User: Which surface does this nanobody cover on its target, a plasmid stabilization protein from Sulfuricurvum?

The target, possibly one domain of the protein: MPHNIVYLEHAYTDLEIILDHIAEDSPSRAVEYLEFLKNGISKLSDFPHLGVMCKRKHIRRECRVLIIENYLVFYKIDEIVPTVIIGRVLHRSINYKTKKLF

The starting nanobody: EVQLVESGGRLVRTGGSLRLSCAASGDISSIELIGWFRQAPGKEREVVAEIRWDDGDTWHADFVKGRFTISRDNAKNTVYLQMNSLKPEDTAVYYCAAAARGRSNHFQPHWGQGTQVTVSS

Modelled complex:
Amino acid sequence: MPHNIVYLEHAYTDLEIILDHIAEDSPSRAVEYLEFLKNGISKLSDFPHLGVMCKRKHIRRECRVLIIENYLVFYKIDEIVPTVIIGRVLHRSINYKTKKLF
Amino acid sequence: EVQLVESGGRLVRTGGSLRLSCAASGDISSIELIGWFRQAPGKEREVVAEIRWDDGDTWHADFVKGRFTISRDNAKNTVYLQMNSLKPEDTAVYYCAAAARGRSNHFQPHWGQGTQVTVSS
Repeated sequence: MPHNIVYLEHAYTDLEIILDHIAEDSPSRAVEYLEFLKNGISKLSDFPHLGVMCKRKHIRRECRVLIIENYLVFYKIDEIVPTVIIGRVLHRSINYKTKKLF
Repeated sequence: EVQLVESGGRLVRTGGSLRLSCAASGDISSIELIGWFRQAPGKEREVVAEIRWDDGDTWHADFVKGRFTISRDNAKNTVYLQMNSLKPEDTAVYYCAAAARGRSNHFQPHWGQGTQVTVSS
């Protein structure tokens, strides 16, 4: 069974911030880019281990990072109920090591 | 474009062993991950094992852990699934699939045609 994808509240907020930033220049491009990000994240349903382990980003947590252009998608996997849990969607320039990820 | 060709599926007896191969060709540098999947008649497709292309990180589903091992041969651009201690419930069509990054930075799935594994009592 493919993994379900669940976005945590903070991940929704992250996506809203990205949408609002792009919409300042082009509302239609903001919608397209949000769909681009969500489409990339949707591939984790079949390929949950696509992201690198967080330890490769020097983060001492049990998580994975999927890189989509300049954005880092922090997620973890529940194997019992096959689910990919999206914690954050952050621009790579953000100091993510100081942030709560889940 | 990435192309994947599976081979090695056949009839084996319960307790037997089998090695499946997935030969990758085309734009190999675009591959991020290759996985083995299976689908039995009337059931949903399920992920069996995955291997990341850049660091070789592997994962195996609990229902095959200790019995199946994913691996790859970088020189041959080939991914293997070593299947030991086979059971009748392992009977399925086995697919390899790649997640590859295209020119637009979209992840694109590429699926092989599948190879039949049948485990008899």

Model: It covers a patch centered on the target loop carrying F47, H49 and L50, bordered by helical residues such as F36, K43 and R56 and by the strand containing L66 and I67. All structures here are computer models, and the binding outcomes are predictions drawn from them, not measurements. Numbering is sequential along each chain and follows no antibody scheme.

User: Binder H106, in CDR3, rests against target F36. Is binding enhanced by H106N?

Model: Yes, it is predicted to be enhanced. Asparagine stays against target F36 and adds a hydrogen bond to its backbone, probably because the compact amide suits that spot on the helix. This variant becomes the best design so far.

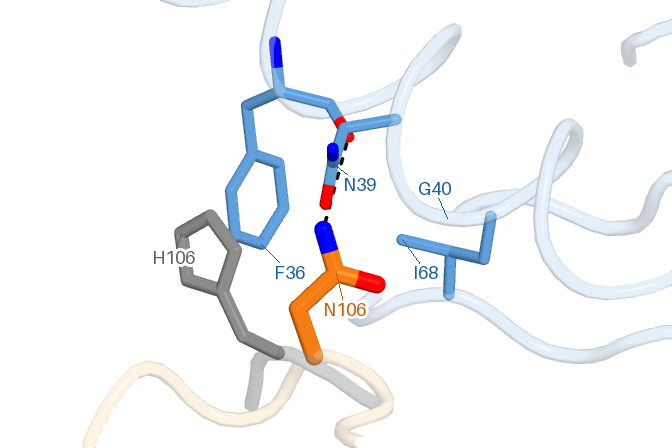
H106N beside target F36, N39 and I68, with the old side chain gray, the new one orange and target residues blue. In every panel, a dashed line is a polar contact in that particular model; some don't hold up in repeat predictions, and the text doesn't count them.

User: Nearby, binder S104 only grazes target F36 and E69. Does S104M bind less or more avidly than the best design so far?

Model: Far less avidly, by prediction. Methionine merely brushes target F36, while binder N106 loses its hold there and binder R45 loses its salt bridge to target D46. The longer side chain may unsettle the binding pose, so serine stays.

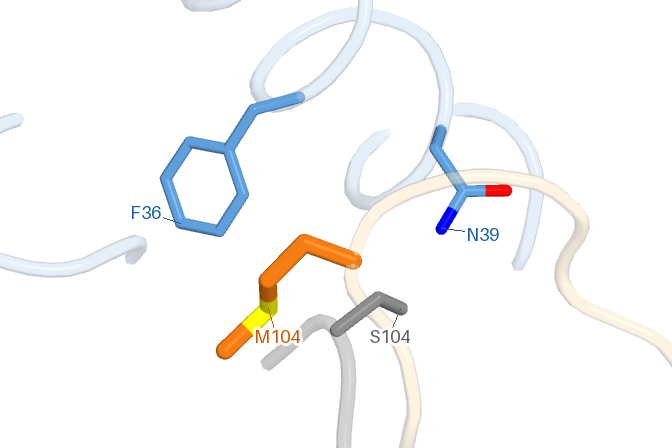
S104M near target F36 and N39, with the old binder laid onto the new pose.

User: Binder E50, in CDR2, lies against target F47 and P48 and hydrogen-bonds to the backbone and side chain of H49. Would E50Y hurt binding?

Model: Yes, it's predicted to hurt badly. Tyrosine touches all three residues and bonds to the backbone of target D46, but both hydrogen bonds to H49 vanish. A bulky ring apparently cannot replace the carboxylate's polar fit.

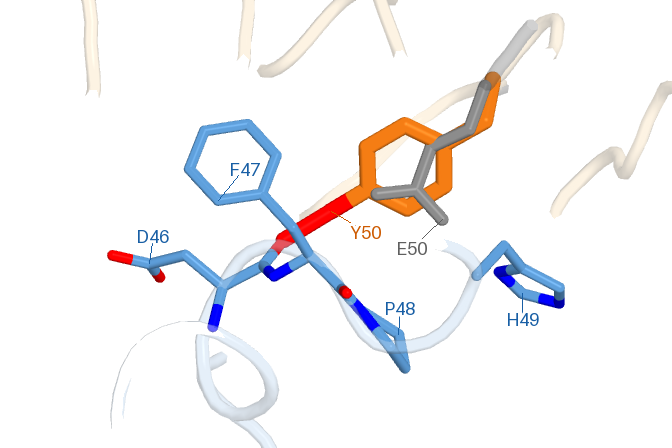
E50Y among target D46, F47, P48 and H49.

User: Binder R52, also in CDR2, bonds to the backbone of target L50 and leans on G51 and V52. Does R52Q enhance binding?

Model: No, predicted binding is diminished. Glutamine bonds to the target backbone at H49, L50 and G51 but gives up the packing, and binder E50 loses contact with target F47 and P48. The extra hydrogen bonds seem not to repay those losses.

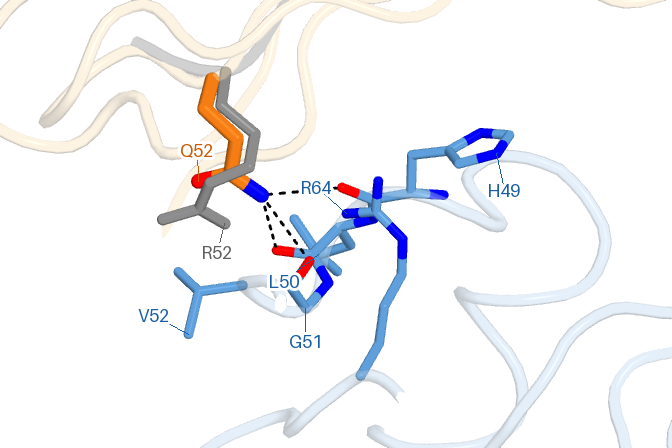
R52Q beside target H49, L50, G51 and V52.

User: Binder A98, early in CDR3, scarcely reaches target F47. Is A98W a less or more avid binder?

Model: Much less avid, the prediction says. Tryptophan makes no more of target F47, and contacts shift elsewhere, with binder L33 leaving target H49 and binder R52 leaving target V52. Its bulk may distort the binding face.

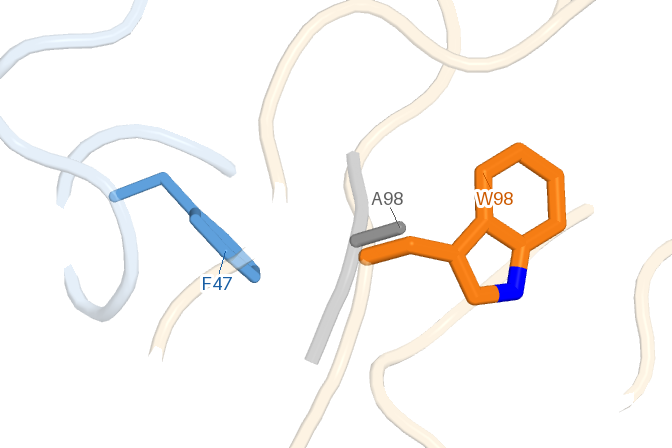
A98W near target F47.

User: Binder D55, in CDR2, forms a salt bridge with target R56. Would changing it along with binder E50 and A98, as E50Y/D55Q/A98I, hurt?

Model: Yes, a large loss is predicted. The variant cannot be placed reliably on the target, so its contacts are unknown. E50Y is damaging alone and could be enough, but the other mutations' shares cannot be separated.

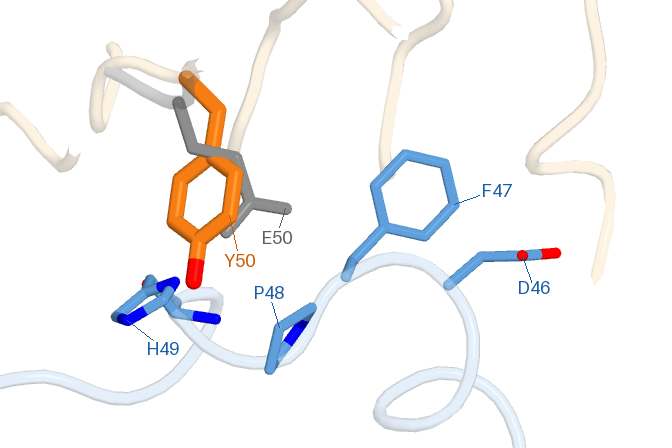
E50Y near target D46, F47 and H49, with the variant laid onto the earlier design's pose.

User: Returning to binder R52 and its hold on target L50 through V52, is binding enhanced by R52A?

Model: No, it is expected to weaken. Alanine has no lasting target contact, and binder D57 loses its salt bridge to target R64. A methyl group is probably too short to reach the loop.

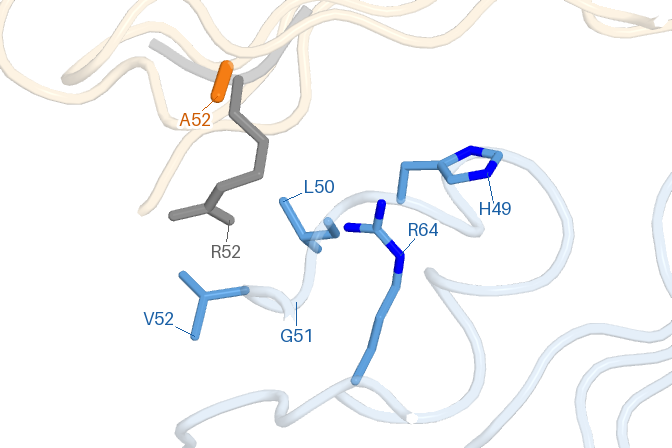
R52A with target L50, G51, V52 and R64.

User: Binder W59, in CDR2, sits against target H49 and E79 and hydrogen-bonds to H49. Does W59L bind less or more avidly?

Model: Far less avidly in the model. Leucine still touches both residues but cannot make the hydrogen bond, and binder E50 also loses its bond to the side chain of target H49. The indole likely supports the polar network around that histidine.

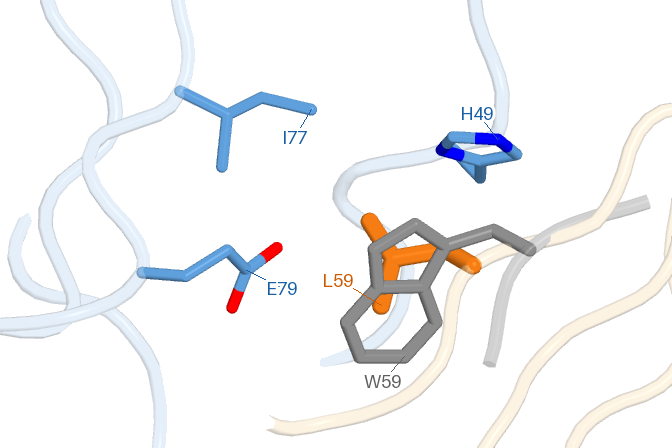
W59L beside target H49, I77 and E79.

User: Would R52T hurt, putting a small polar residue where the binder's arginine meets target L50 through V52?

Model: Yes, it's predicted to hurt. Threonine only skims target H49, and the bridge from binder D57 to target R64 is again lost. Short reach is a plausible cause, and the best design so far still carries only H106N.

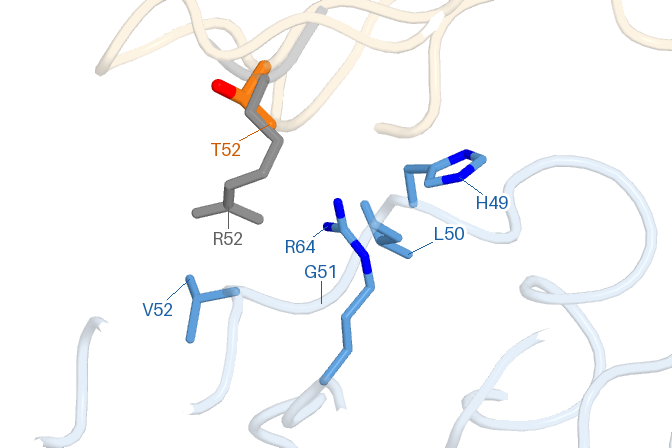
R52T with target H49, L50, V52 and R64.

User: In CDR1, binder L33 contacts target F47, H49 and L50. In CDR3, binder F107 contacts target K43, L50 and L66, and binder P109 contacts target K43 and F47. Does L33I/F107Y/P109A enhance binding?

Model: Yes, predicted binding is enhanced, and all three mutations carry forward. Isoleucine keeps the same partners, while alanine touches its own only lightly. Tyrosine preserves the ring's packing and adds a hydrogen bond to the backbone of target I67. That bond may explain the gain, though no variant isolates it.

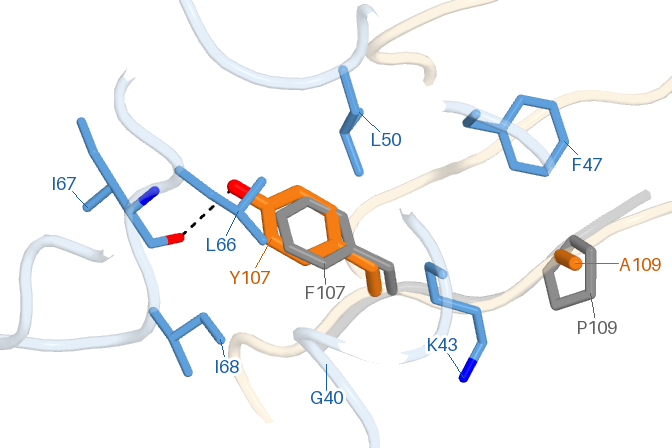
F107Y and P109A with target K43, F47, L50, L66 and I67.

User: Binder N105, in CDR3, just brushes target F36 and E69. Does N105G bind less or more avidly than the best design so far?

Model: About equally avidly, by prediction, so it isn't kept. Glycine still grazes target E69, suggesting that the asparagine side chain contributes little in this design.

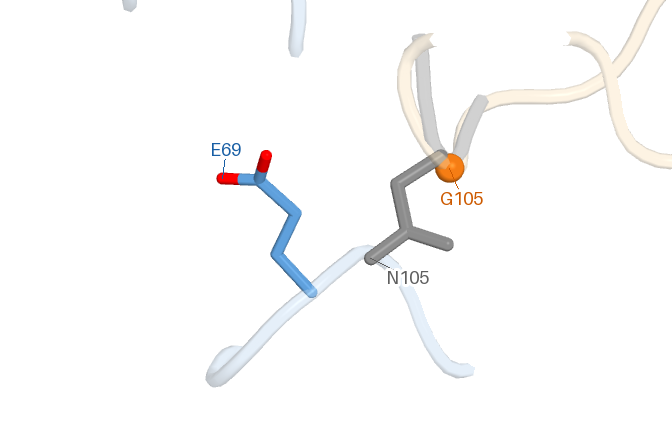
N105G near target E69.

User: Binder E32, in CDR1, rests on target L50, and binder R52 now sits near the like-charged target R64 while holding the loop. Would E32Q/R52I/N105G hurt?

Model: No, the prediction shows no real effect, and the variant isn't adopted. Glutamine stays on target L50, isoleucine loses arginine's hold, and glycine forms a backbone hydrogen bond with target E69. Binder S104 also settles against target F36. These gains may offset a loss at position 52, but the effects cannot be separated.

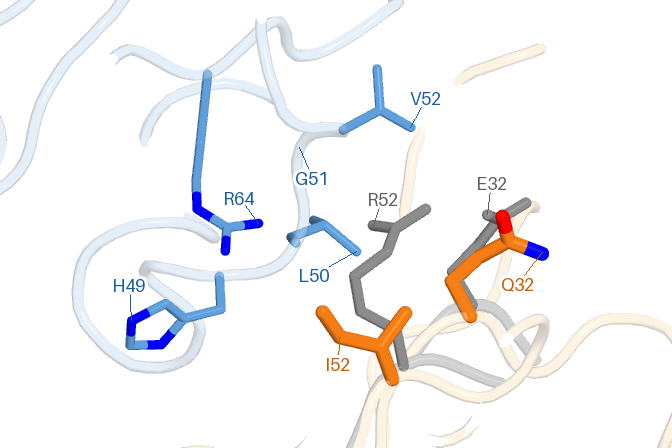
R52I and E32Q with target H49, L50, V52 and R64.

User: Binder R101, in CDR3, bonds to the backbone of target I67. Is binding enhanced by changing it along with binder R52 and S104, as R52Y/R101H/S104K?

Model: No, it is predicted to fall sharply. Tyrosine bonds to target R64 and the backbone of H49 and G51, but histidine makes no stable contact and lysine hardly meets target F36. Binder E50 also loses its backbone bond to target H49. The lost anchors may matter, though no single mutation can be blamed.

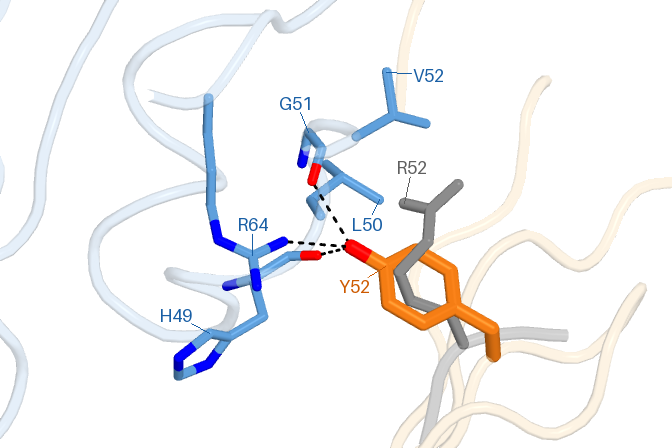
R52Y beside target H49, G51 and R64.

User: Binder E50 holds target H49, and both it and CDR3's A97 press on target F47, which binder A98 grazes. Would E50I/A97Q/A98M hurt?

Model: Yes, severely, according to the prediction. No dependable pose emerges, so contacts cannot explain it. Removing the carboxylate while adding bulk near target F47 is a possible cause.

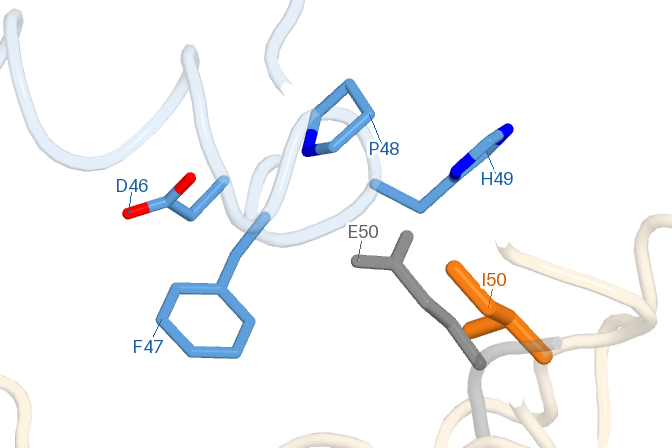
E50I with target D46, F47, P48 and H49.

User: Binder R103, in CDR3, has no persistent target contact. Does R103P bind less or more avidly?

Model: About equally in the model, so arginine stays. Proline doesn't engage the target either, and the loop seems to tolerate its rigidity here.

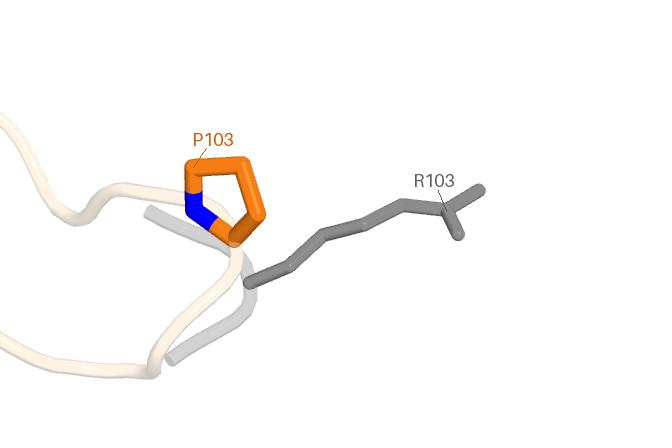
R103P, with no target residue close enough to be drawn.

User: Its neighbor, binder G102, also lacks a steady contact. Does G102T enhance binding?

Model: Yes, enhancement is predicted, and G102T joins the best design so far. Threonine itself makes no steady contact, so the effect looks indirect, perhaps through loop shape. Binder S104 now meets target F36 and binder D54 forms a salt bridge with target R56, although binder Y107 leaves target K43.

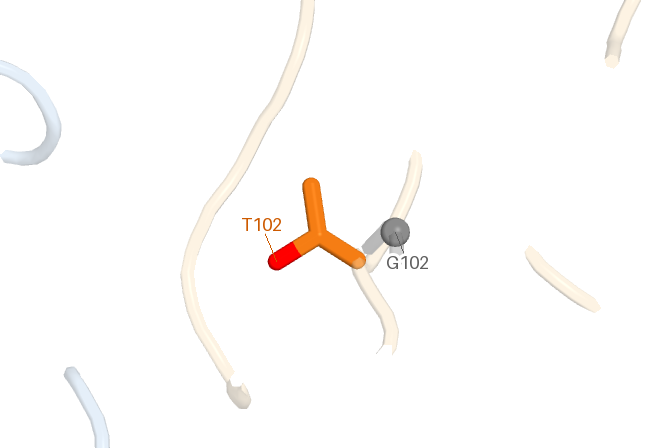
G102T, with no target residue near enough to appear.

User: Binder I33 touches target F47, H49 and L50, binder A99 in CDR3 touches target F47 and L50, and binder S104 rests on target F36. Would I33M/A99F/S104M hurt?

Model: Yes, it's predicted to hurt greatly, leaving no trustworthy pose to inspect. Phenylalanine may crowd a space that fits alanine, but S104M alone is harmful in an earlier design, so the cause is unresolved.

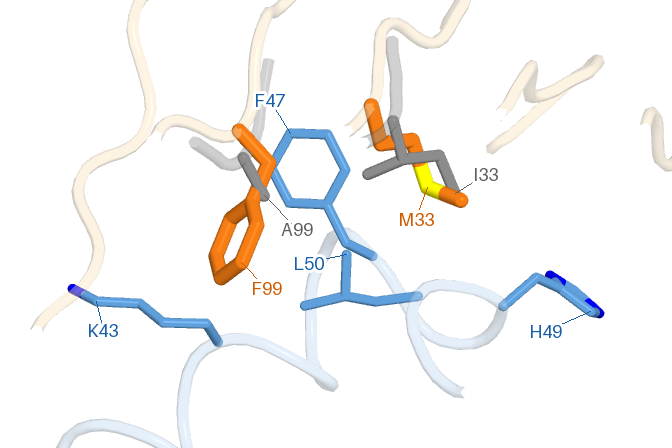
I33M and A99F with target K43, F47, H49 and L50.

User: Binder D55 pairs with the charge of target R56. Does D55E bind less or more avidly?

Model: Predicted binding is about equal, so aspartate stays. Glutamate lies against target R56 without the salt bridge, and binder D54 loses its bridge too. Those charge pairs may therefore add little.

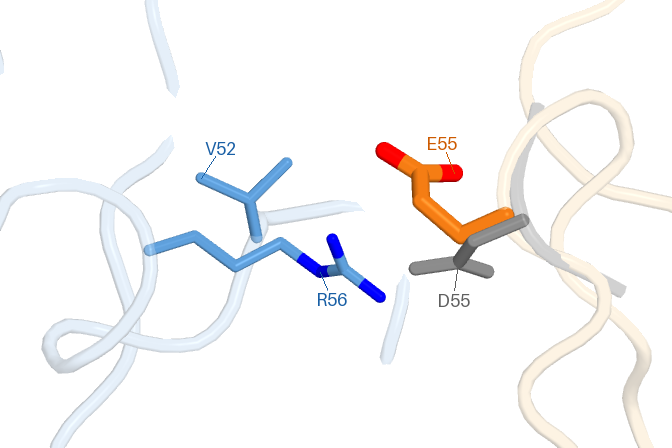
D55E beside target V52 and R56.

User: Which design is best overall?

Model: The one carrying L33I/G102T/H106N/F107Y/P109A. It is predicted to bind far better than the start, and its interface is modeled with confidence.

Its sequence: EVQLVESGGRLVRTGGSLRLSCAASGDISSIEIIGWFRQAPGKEREVVAEIRWDDGDTWHADFVKGRFTISRDNAKNTVYLQMNSLKPEDTAVYYCAAAARTRSNNYQAHWGQGTQVTVSS

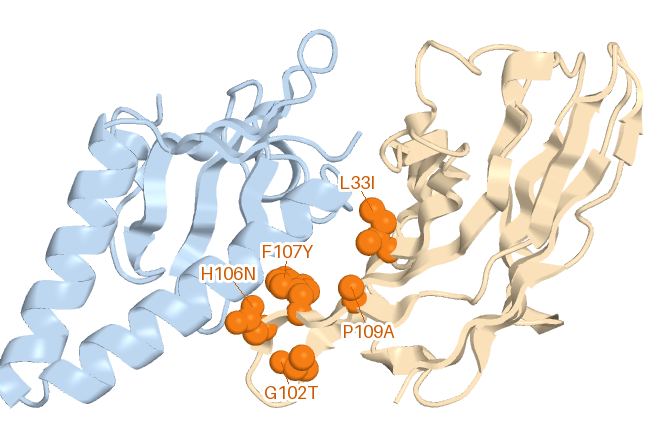
The whole final complex, with the target pale blue, the binder pale orange and side chains that differ from the start as orange spheres.

User: What does this target want from a binder?

Model: The predictions favor a close hydrophobic fit around target F47 and L50, supplied by binder I33, F37, A97, A99 and Y107. Beside it, they favor the carboxylate of binder E50 and the indole of W59 at target H49. A long arginine at binder 52 is preferred over every single replacement tried.

In CDR3, they favor side chains that hydrogen-bond to the target's backbone: binder N106 at target F36 and, on evidence from combined mutations, binder R101 and Y107 at target I67. Threonine is favored at binder 102, while D55E, R103P and N105G make little difference.

They argue against tyrosine at binder 50, leucine at 59, and bulk such as tryptophan at 98 or methionine at 104, where a light contact need not mean there is room to fill.